# Antibody Fv variants against a ferric uptake regulator family protein from Sphingobacterium

The most distinctive feature of this site is a pair of neighbouring arginines in an exposed loop, with a lysine just beyond them. The loop lies beside a helical surface that offers tyrosines, an aspartate and some greasy side chains. The target is a ferric uptake regulator family protein from Sphingobacterium, and the sequence shown may be only one domain of it. The binder is an antibody Fv, with a heavy and a light chain.

Every structure here is a model, and every reported effect on binding comes from a computed interface score, not from an experiment.

Target sequence: MRYNKTQQAILSVLEARAQPIYADDIFMQLNTVTKCHSYAAIYRNIQVLCEEGIIIAEKSTTARRKTLQIVHQK

Starting binder, heavy and light chains: VH: EVQLVESGAEVKKPGASVKVSCKASGYQFGFGAMHWVRQAPGQRLEWMGWIQIYDGKTKYSQKFQDRVTITRDTSASTAYMELSSLRSEDTAIYYCARDEGDYDFTTMVIESLVADYWGQGTLVTVSS VL: QSALTQPASVSGSPGQSITISCTGTSSDIGGGYDVSWFQQHPGKAPKLMLYDDSKRPSGVSSRFSGSKSGNTASLTISGLQAEDEADYYCSSSASSNKLVFGGGTKLTVL

Numbering is sequential along each chain. The arginines are the target's Arg64 and Arg65, followed by Lys66. The helices contribute Asp24, Tyr39, Tyr43 and Gln47, among others, while Ala57 and Leu68 sit on strands. In the starting model most contacts came from the heavy chain, whose long CDR-H3 placed several acidic residues near the basic loop. Each variant below was compared with the baseline, meaning the best design up to that point.

## Heavy Glu100 to Tyr

Heavy Glu100, in CDR-H3, packed on the target's Arg65 and formed a salt bridge with it. Assuming the binder acquired Tyr100, the complex was predicted to be about as stable as before, so the baseline was kept. Tyr100 still packed on Arg65, and it added packing and a hydrogen bond to the target's Asp24. Heavy Asp102 picked up a salt bridge with Arg65 in the same model, which may have offset the lost charge.

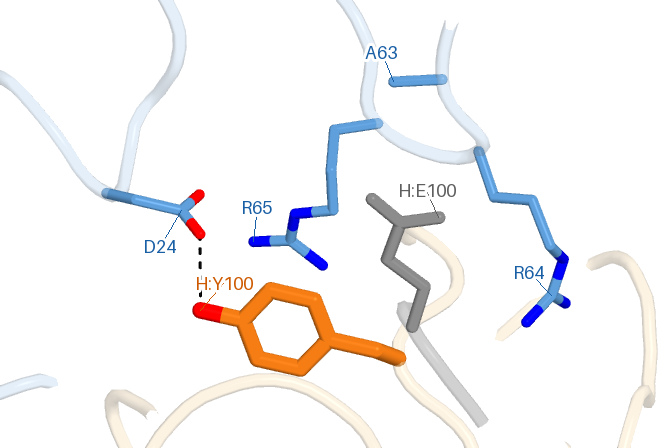
Heavy Glu100 to Tyr, with the old side chain in gray, the new one in orange and the target's Asp24, Ala63, Arg64 and Arg65 in blue. Only one of the repeated predictions is pictured each time, with dashes for its possible hydrogen bonds; only those that persist from model to model count as bonds in the text.

## Heavy Val114 to Trp

Heavy Val114, late in CDR-H3, packed its small nonpolar side chain on the target's Arg64. In the Trp114 variant, recognition of the target was predicted to be poorer than in the baseline, and the mutation was dropped. The model did not settle on a reliable placement, so no new contacts could be read. The much larger side chain may simply have been hard to fit there.

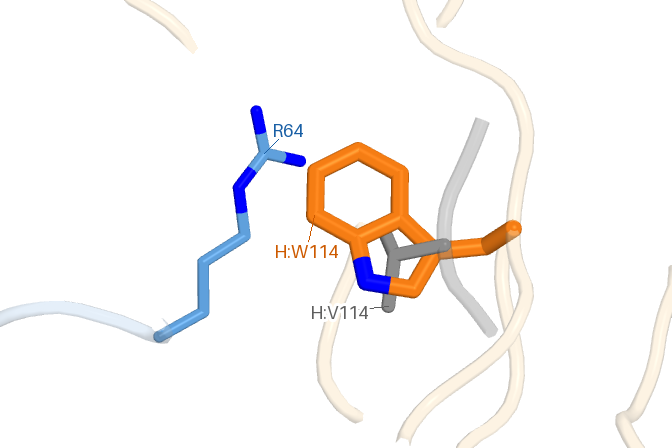
Heavy Val114 to Trp beside the target's Arg64.

## Light Asp52 to Glu

Light Asp52, in CDR-L2, sat at the edge of the interface and made only slight contact with the target's Arg64. Judged against the baseline, Glu52 was predicted to confer essentially no change in binding, and it was not carried forward. The longer side chain grazed both Lys59 and Arg64 of the target. The negative charge was retained, which fits the neutral result.

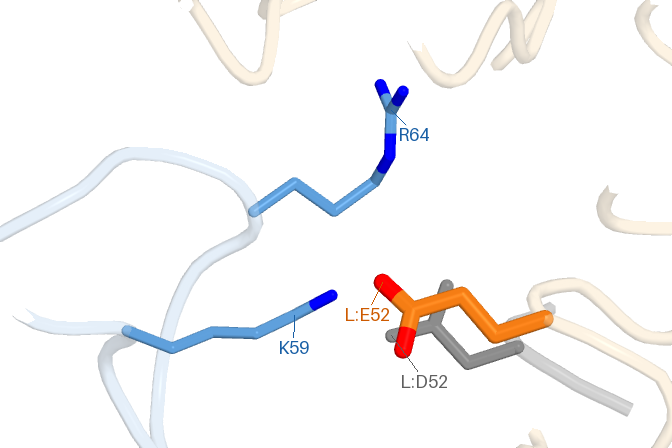
Light Asp52 to Glu near the target's Lys59 and Arg64.

## Heavy Asp102 to Trp

Heavy Asp102, in CDR-H3, packed on the target's Arg64 and formed a salt bridge with Lys66. The Trp102 variant of the binder was predicted to lose affinity, and the baseline stood. Its binding pose was too uncertain to assign contacts. A likely factor is that tryptophan, being uncharged, cannot replace an acid's pairing with lysine.

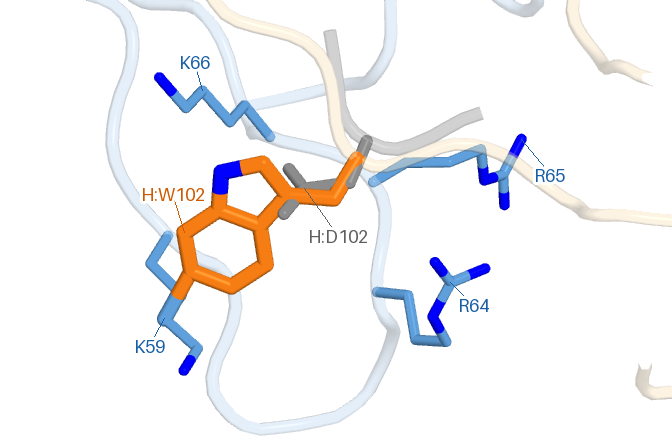
Heavy Asp102 to Trp near the target's Lys59, Arg64, Arg65 and Lys66.

## Heavy Phe29 to Tyr with heavy Ser112 to Ile

Two mutations were made together. Heavy Phe29, in CDR-H1, only grazed the target's Tyr39, while heavy Ser112, in CDR-H3, gave a backbone hydrogen bond to Arg64. Assuming the binder acquired both Tyr29 and Ile112, the complex was predicted to be far less stable, and neither was kept. No dependable pose emerged. The old contacts do not explain so large a drop, and the pair cannot be separated.

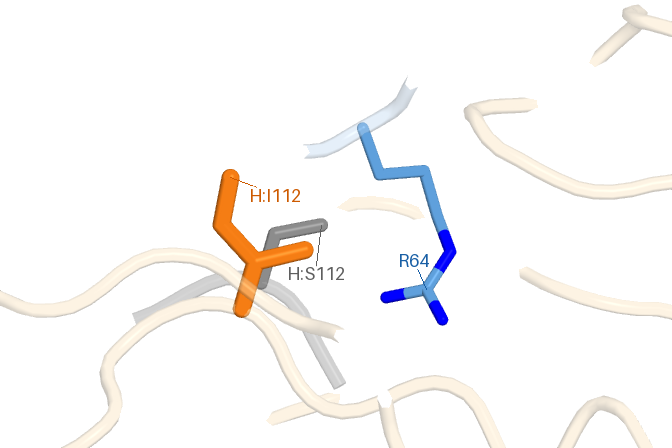
Heavy Ser112 to Ile beside the target's Arg64.

## Heavy Tyr54 to Arg with heavy Asp102 to Val

Heavy Tyr54, in CDR-H2, packed on the target's Ala40 and Tyr43; heavy Asp102 held its contacts with Arg64 and Lys66. In the variant with Arg54 and Val102, recognition of the target was predicted to be poorer than in the baseline, which was retained. The modelled placement was again unreliable. Losing the acid at 102 may have contributed, as valine carries no charge, but the share owed to Arg54 is unknown.

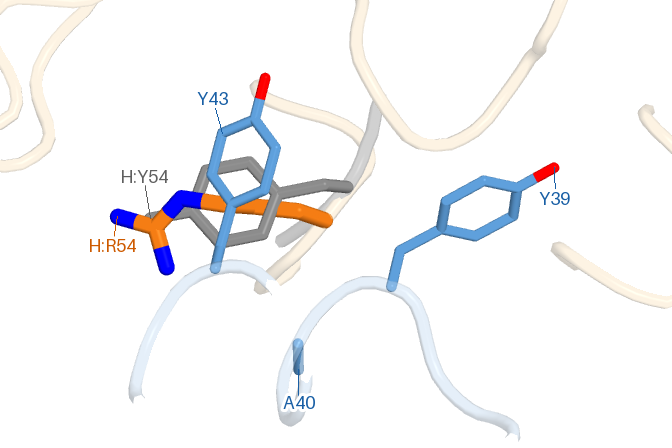
Heavy Tyr54 to Arg near the target's Tyr39, Ala40 and Tyr43.

## Heavy Gln28 to Val

Heavy Gln28, in CDR-H1, packed on the target's Asp24 and Met28 and hydrogen-bonded to Tyr39. Judged against the baseline, Val28 was predicted to confer no real change in binding, so glutamine stayed. Valine packed on the same Asp24 and Met28, and on Tyr39 as well. That nonpolar contact may have made up for the missing hydrogen bond.

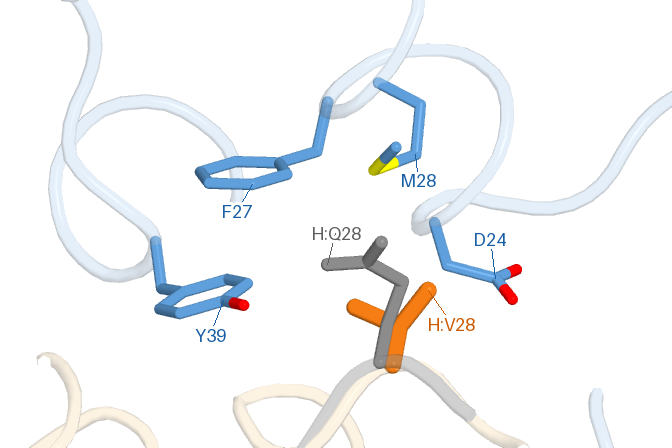
Heavy Gln28 to Val near the target's Asp24, Phe27, Met28 and Tyr39.

## Heavy Phe105 to Tyr with light Asp52 to Trp

Heavy Phe105, in CDR-H3, packed on the target's Tyr43, Ile46, Ala57 and Leu68. Light Asp52 made its slight contact with Arg64. The variant with Tyr105 and Trp52 was predicted to keep its affinity, more or less, and neither mutation was adopted. Tyr105 held Tyr43, Ile46 and Ala57, exchanging Leu68 for Cys50 and Lys66, while Trp52 packed on Ala63 and Arg64. Heavy Phe31 shifted from the helix towards Arg65. These gains and losses may have balanced, though the separate effects are unknown.

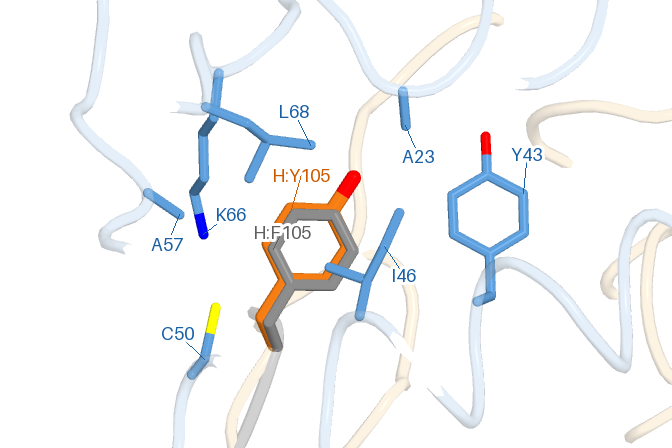
Heavy Phe105 to Tyr among the target's Ala23, Tyr43, Ile46, Cys50, Ala57, Lys66 and Leu68.

## Heavy Asp99 to Tyr

Heavy Asp99, at the start of CDR-H3, formed a salt bridge with the target's Arg64. Assuming the binder acquired Tyr99, the complex was predicted to be far less stable, and the baseline was unchanged. The variant gave no trustworthy pose. The loss of a negative charge facing an arginine is the probable cause.

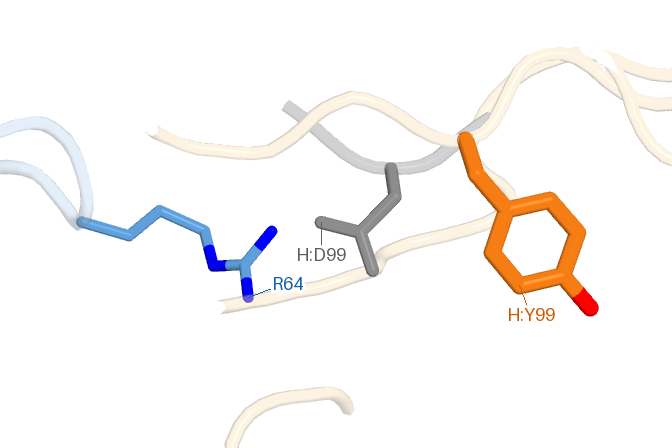
Heavy Asp99 to Tyr beside the target's Arg64.

## Heavy Met108 to Asp

Heavy Met108, in CDR-H3, packed on the target's Tyr43 and Gln47. In the Asp108 variant, recognition of the target was predicted to be far poorer than in the baseline, so methionine remained. The modelled interface was not well defined. A short charged side chain is poorly suited to replace methionine's nonpolar packing on an aromatic ring, which probably mattered here.

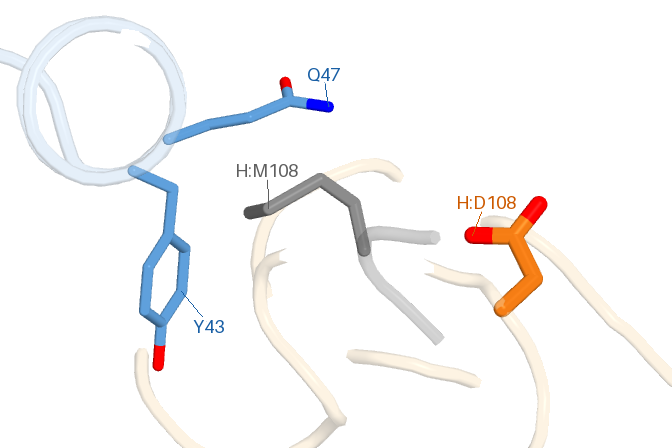
Heavy Met108 to Asp, with the variant laid onto the earlier design's pose, near the target's Tyr43 and Gln47.

## Heavy Phe29 to Arg

Heavy Phe29 still did little more than graze the target's Tyr39. Judged against the baseline, Arg29 was predicted to confer improved binding, and the variant became the new baseline. Arg29 packed on the target's Asp24 and Met28 and formed salt bridges with Asp24 and Asp25, although it also came near the like-charged Arg65. Heavy Gly30 gained backbone hydrogen bonds to Asp24 and Tyr39, while heavy Gln28 lost its bond to Tyr39. The new pairing of opposite charges is the likeliest source of the gain.

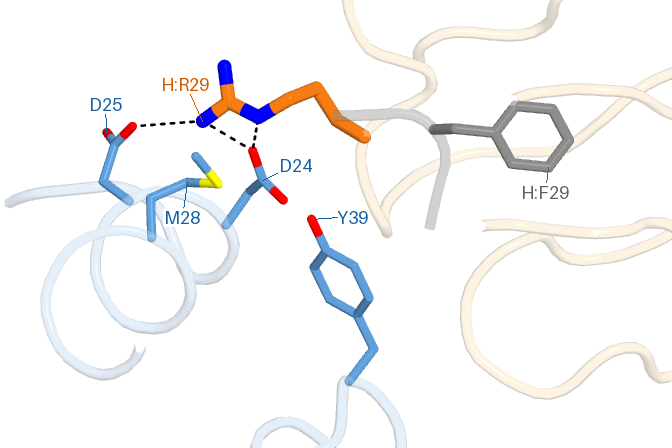
Heavy Phe29 to Arg near the target's Asp24, Asp25, Met28 and Tyr39.

## Heavy Tyr103 to Ile with heavy Phe105 to Tyr

Heavy Tyr103 packed on the target's Tyr43, and heavy Phe105 now packed on Tyr43, Ile46, Ala57 and Lys66. The variant with Ile103 and Tyr105 was predicted to gain affinity, and both mutations were carried forward. Ile103 still packed on Tyr43, and Tyr105 touched the same four residues as phenylalanine had. Elsewhere, Arg29 lost its salt bridge with Asp25, and Gly30 its hydrogen bond to Asp24. The contacts therefore do not explain the improvement, nor do they show which mutation brought it.

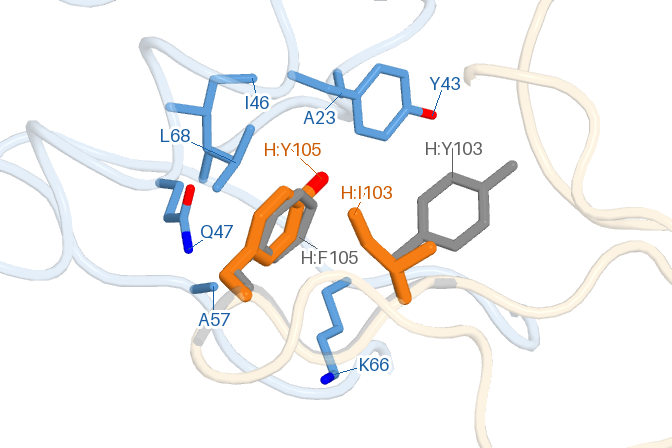
Heavy Tyr103 to Ile and heavy Phe105 to Tyr, with the target's Ala23, Tyr43, Ile46, Gln47, Ala57, Lys66 and Leu68.

## Heavy Ser112 to Asn

Heavy Ser112 touched the target through its backbone, which hydrogen-bonded to Arg64. Assuming the binder acquired Asn112, the complex was predicted to be about as stable as before, and serine was retained. The same backbone hydrogen bond was present in the variant. Since the side chain was not the part making that contact, a small polar exchange plausibly had little effect.

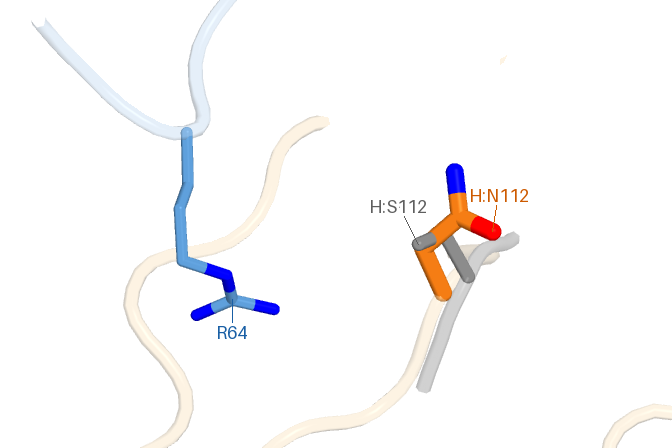
Heavy Ser112 to Asn beside the target's Arg64.

## Heavy Gly30 to Tyr with heavy Glu111 to Tyr

Heavy Gly30 made a backbone hydrogen bond to the target's Tyr39, and heavy Glu111, in CDR-H3, a salt bridge with Lys66. In the variant with Tyr30 and Tyr111, recognition of the target was predicted to be far poorer than in the baseline, and both mutations were discarded. Tyr30 held no lasting contact with the target. Tyr111 packed on Lys66 without the charge pairing, and Tyr105 lost its own packing there. Both changes may have hurt, but the model cannot divide the blame.

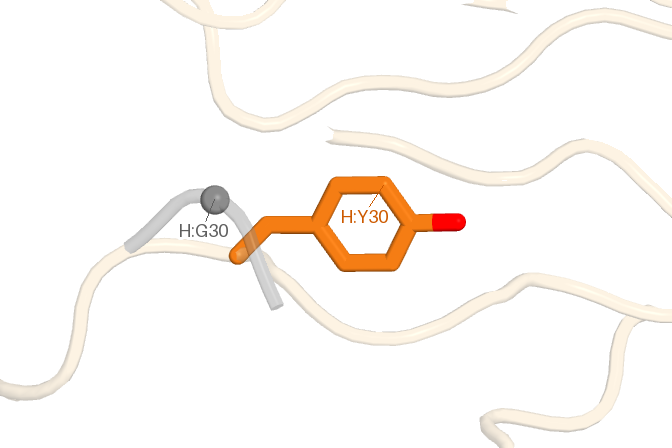
Heavy Gly30 to Tyr, with the old binder laid onto the new pose and no target residue close enough to be drawn.

## Heavy Arg29 to Phe

This mutation restored the starting residue in the newer background, where heavy Arg29 formed a salt bridge with the target's Asp24. Judged against the baseline, Phe29 was predicted to confer diminished binding, so arginine stayed. Phe29 made no stable contact. Heavy Phe31 recovered packing on Ala23, Phe27 and Tyr39, but heavy Asp102 and Asp116 each lost a contact with Arg64. The missing charge pair with Asp24 is a reasonable explanation.

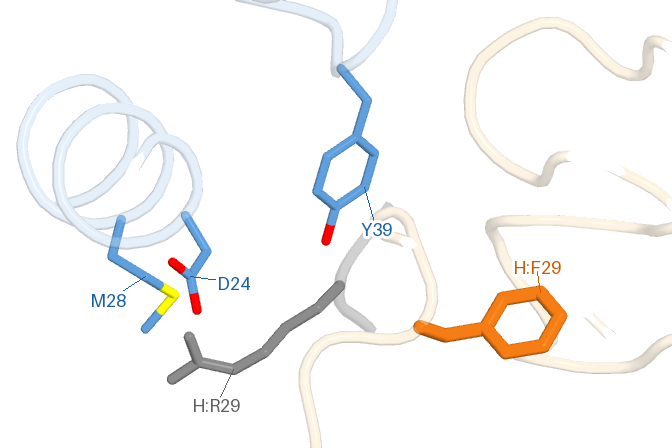
Heavy Arg29 to Phe near the target's Asp24, Met28 and Tyr39.

## Heavy Phe31 to Arg

Heavy Phe31, in CDR-H1, packed on the target's Asp24 and Arg65. The Arg31 variant of the binder was predicted to gain affinity, and it became the new baseline. Arg31 packed on Asp24, Tyr39 and Arg65 and formed a salt bridge with Asp24, despite lying close to the like charge of Arg65. Heavy Asp102 also gained a hydrogen bond to Tyr43, and Tyr105 gained packing on Leu68. The new salt bridge probably outweighed the nearby repulsion.

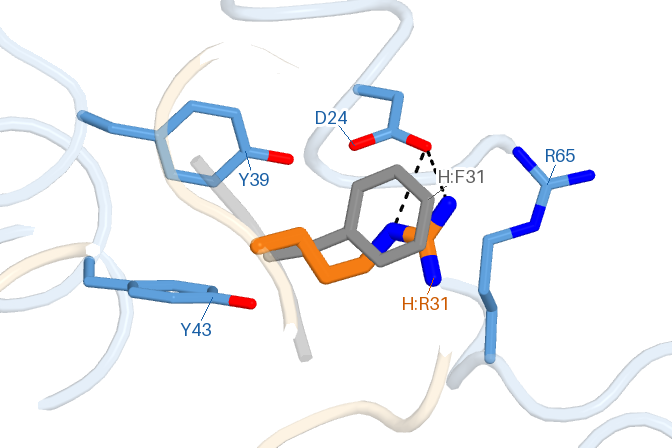
Heavy Phe31 to Arg near the target's Asp24, Tyr39, Tyr43 and Arg65.

## Heavy Arg31 to Ile

Heavy Arg31 now supplied the salt bridge with the target's Asp24, along with packing on Tyr39 and Arg65. Assuming the binder acquired Ile31, the complex was predicted to be far less stable, and the mutation was rejected. Ile31 packed on Asp24, Tyr43 and Arg65, while the extra contacts of heavy Asp102 and Tyr105 disappeared. Isoleucine could still touch the aspartate but could not pair with its charge, which may account for much of the loss.

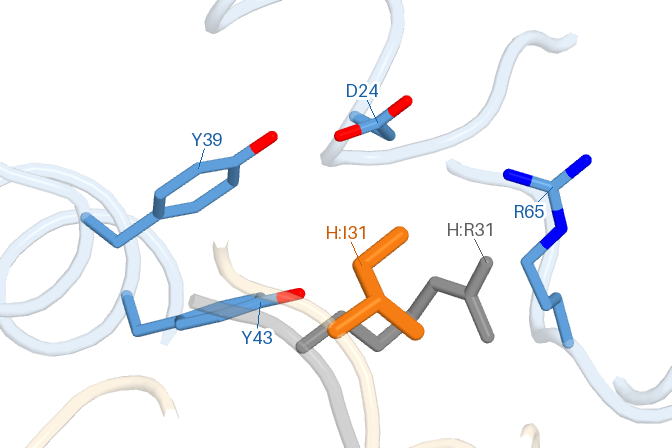
Heavy Arg31 to Ile near the target's Asp24, Tyr39, Tyr43 and Arg65.

## Heavy Asp104 to Ala

Heavy Asp104, in CDR-H3, made only marginal contact with the target's Lys66. In the Ala104 variant, recognition of the target was predicted to be far poorer than in the baseline, and aspartate was kept. No firm pose was obtained. Removing a negative charge near a lysine is unfavourable, but so slight a contact does not account for the size of the effect.

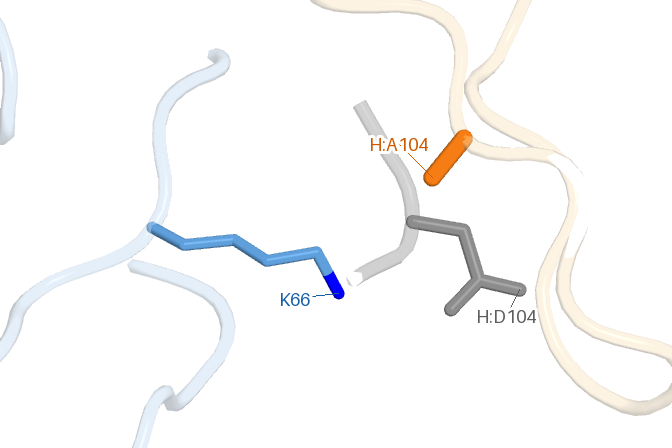
Heavy Asp104 to Ala, with the variant laid onto the earlier design's pose, near the target's Lys66.

## Final design

The best design overall was the last baseline, which carried heavy Phe29 to Arg, Phe31 to Arg, Tyr103 to Ile and Phe105 to Tyr. It was predicted to bind far better than the starting antibody, with a confidently modelled interface.

Final binder, heavy and light chains: VH: EVQLVESGAEVKKPGASVKVSCKASGYQRGRGAMHWVRQAPGQRLEWMGWIQIYDGKTKYSQKFQDRVTITRDTSASTAYMELSSLRSEDTAIYYCARDEGDIDYTTMVIESLVADYWGQGTLVTVSS VL: QSALTQPASVSGSPGQSITISCTGTSSDIGGGYDVSWFQQHPGKAPKLMLYDDSKRPSGVSSRFSGSKSGNTASLTISGLQAEDEADYYCSSSASSNKLVFGGGTKLTVL

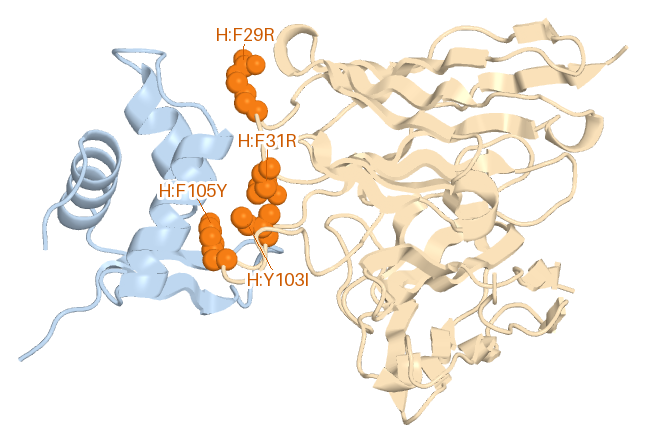
The whole final complex, with the target in pale blue, the binder in pale orange and the side chains that differ from the start as orange spheres.

## What this target wants from a binder

The predictions favored a binder that answers each charged patch with its opposite. Against the basic loop, acidic residues in CDR-H3 did most of the work. Heavy Asp99 paired with Arg64, and its replacement by Tyr was costly. Asp102 was also worth keeping: Trp there was predicted to weaken binding, as was Val when combined with Arg54. Asp104 mattered for reasons the contacts leave open. Glu111 paired with Lys66, but was tested only alongside a change at Gly30. Acid was not essential everywhere, since Glu100 could become Tyr with little predicted effect.

Near Asp24, CDR-H1 favored positive charge. Arg at heavy 31 was predicted to be better than Phe and far better than Ile. Arg at 29 outscored Phe in both directions of the exchange, although it no longer featured among the main contacts of the final model, where Arg31 held the salt bridge. Position 28 accepted either Gln or Val.

Around Tyr43, the predictions favored nonpolar and aromatic packing. Met108 suited this surface and Asp did not. Position 105 worked with Phe or Tyr, and Ile103 was compatible with Tyr105, though their separate contributions remain unknown. Tyr54 also packed here, and Arg in its place was tried only together with the loss of Asp102.

At the edges, restraint was favored. Val114 was better left small than enlarged to Trp. Position 112 tolerated Asn, consistent with its backbone contact, while Ile was tried only with Tyr29, in a pair that fared badly. Light 52 appeared permissive, with the caveat that Trp was tested only in combination. The main things to avoid were removing acids that face the basic loop, placing a charge against Tyr43 at position 108, and giving up the positive charge beside Asp24.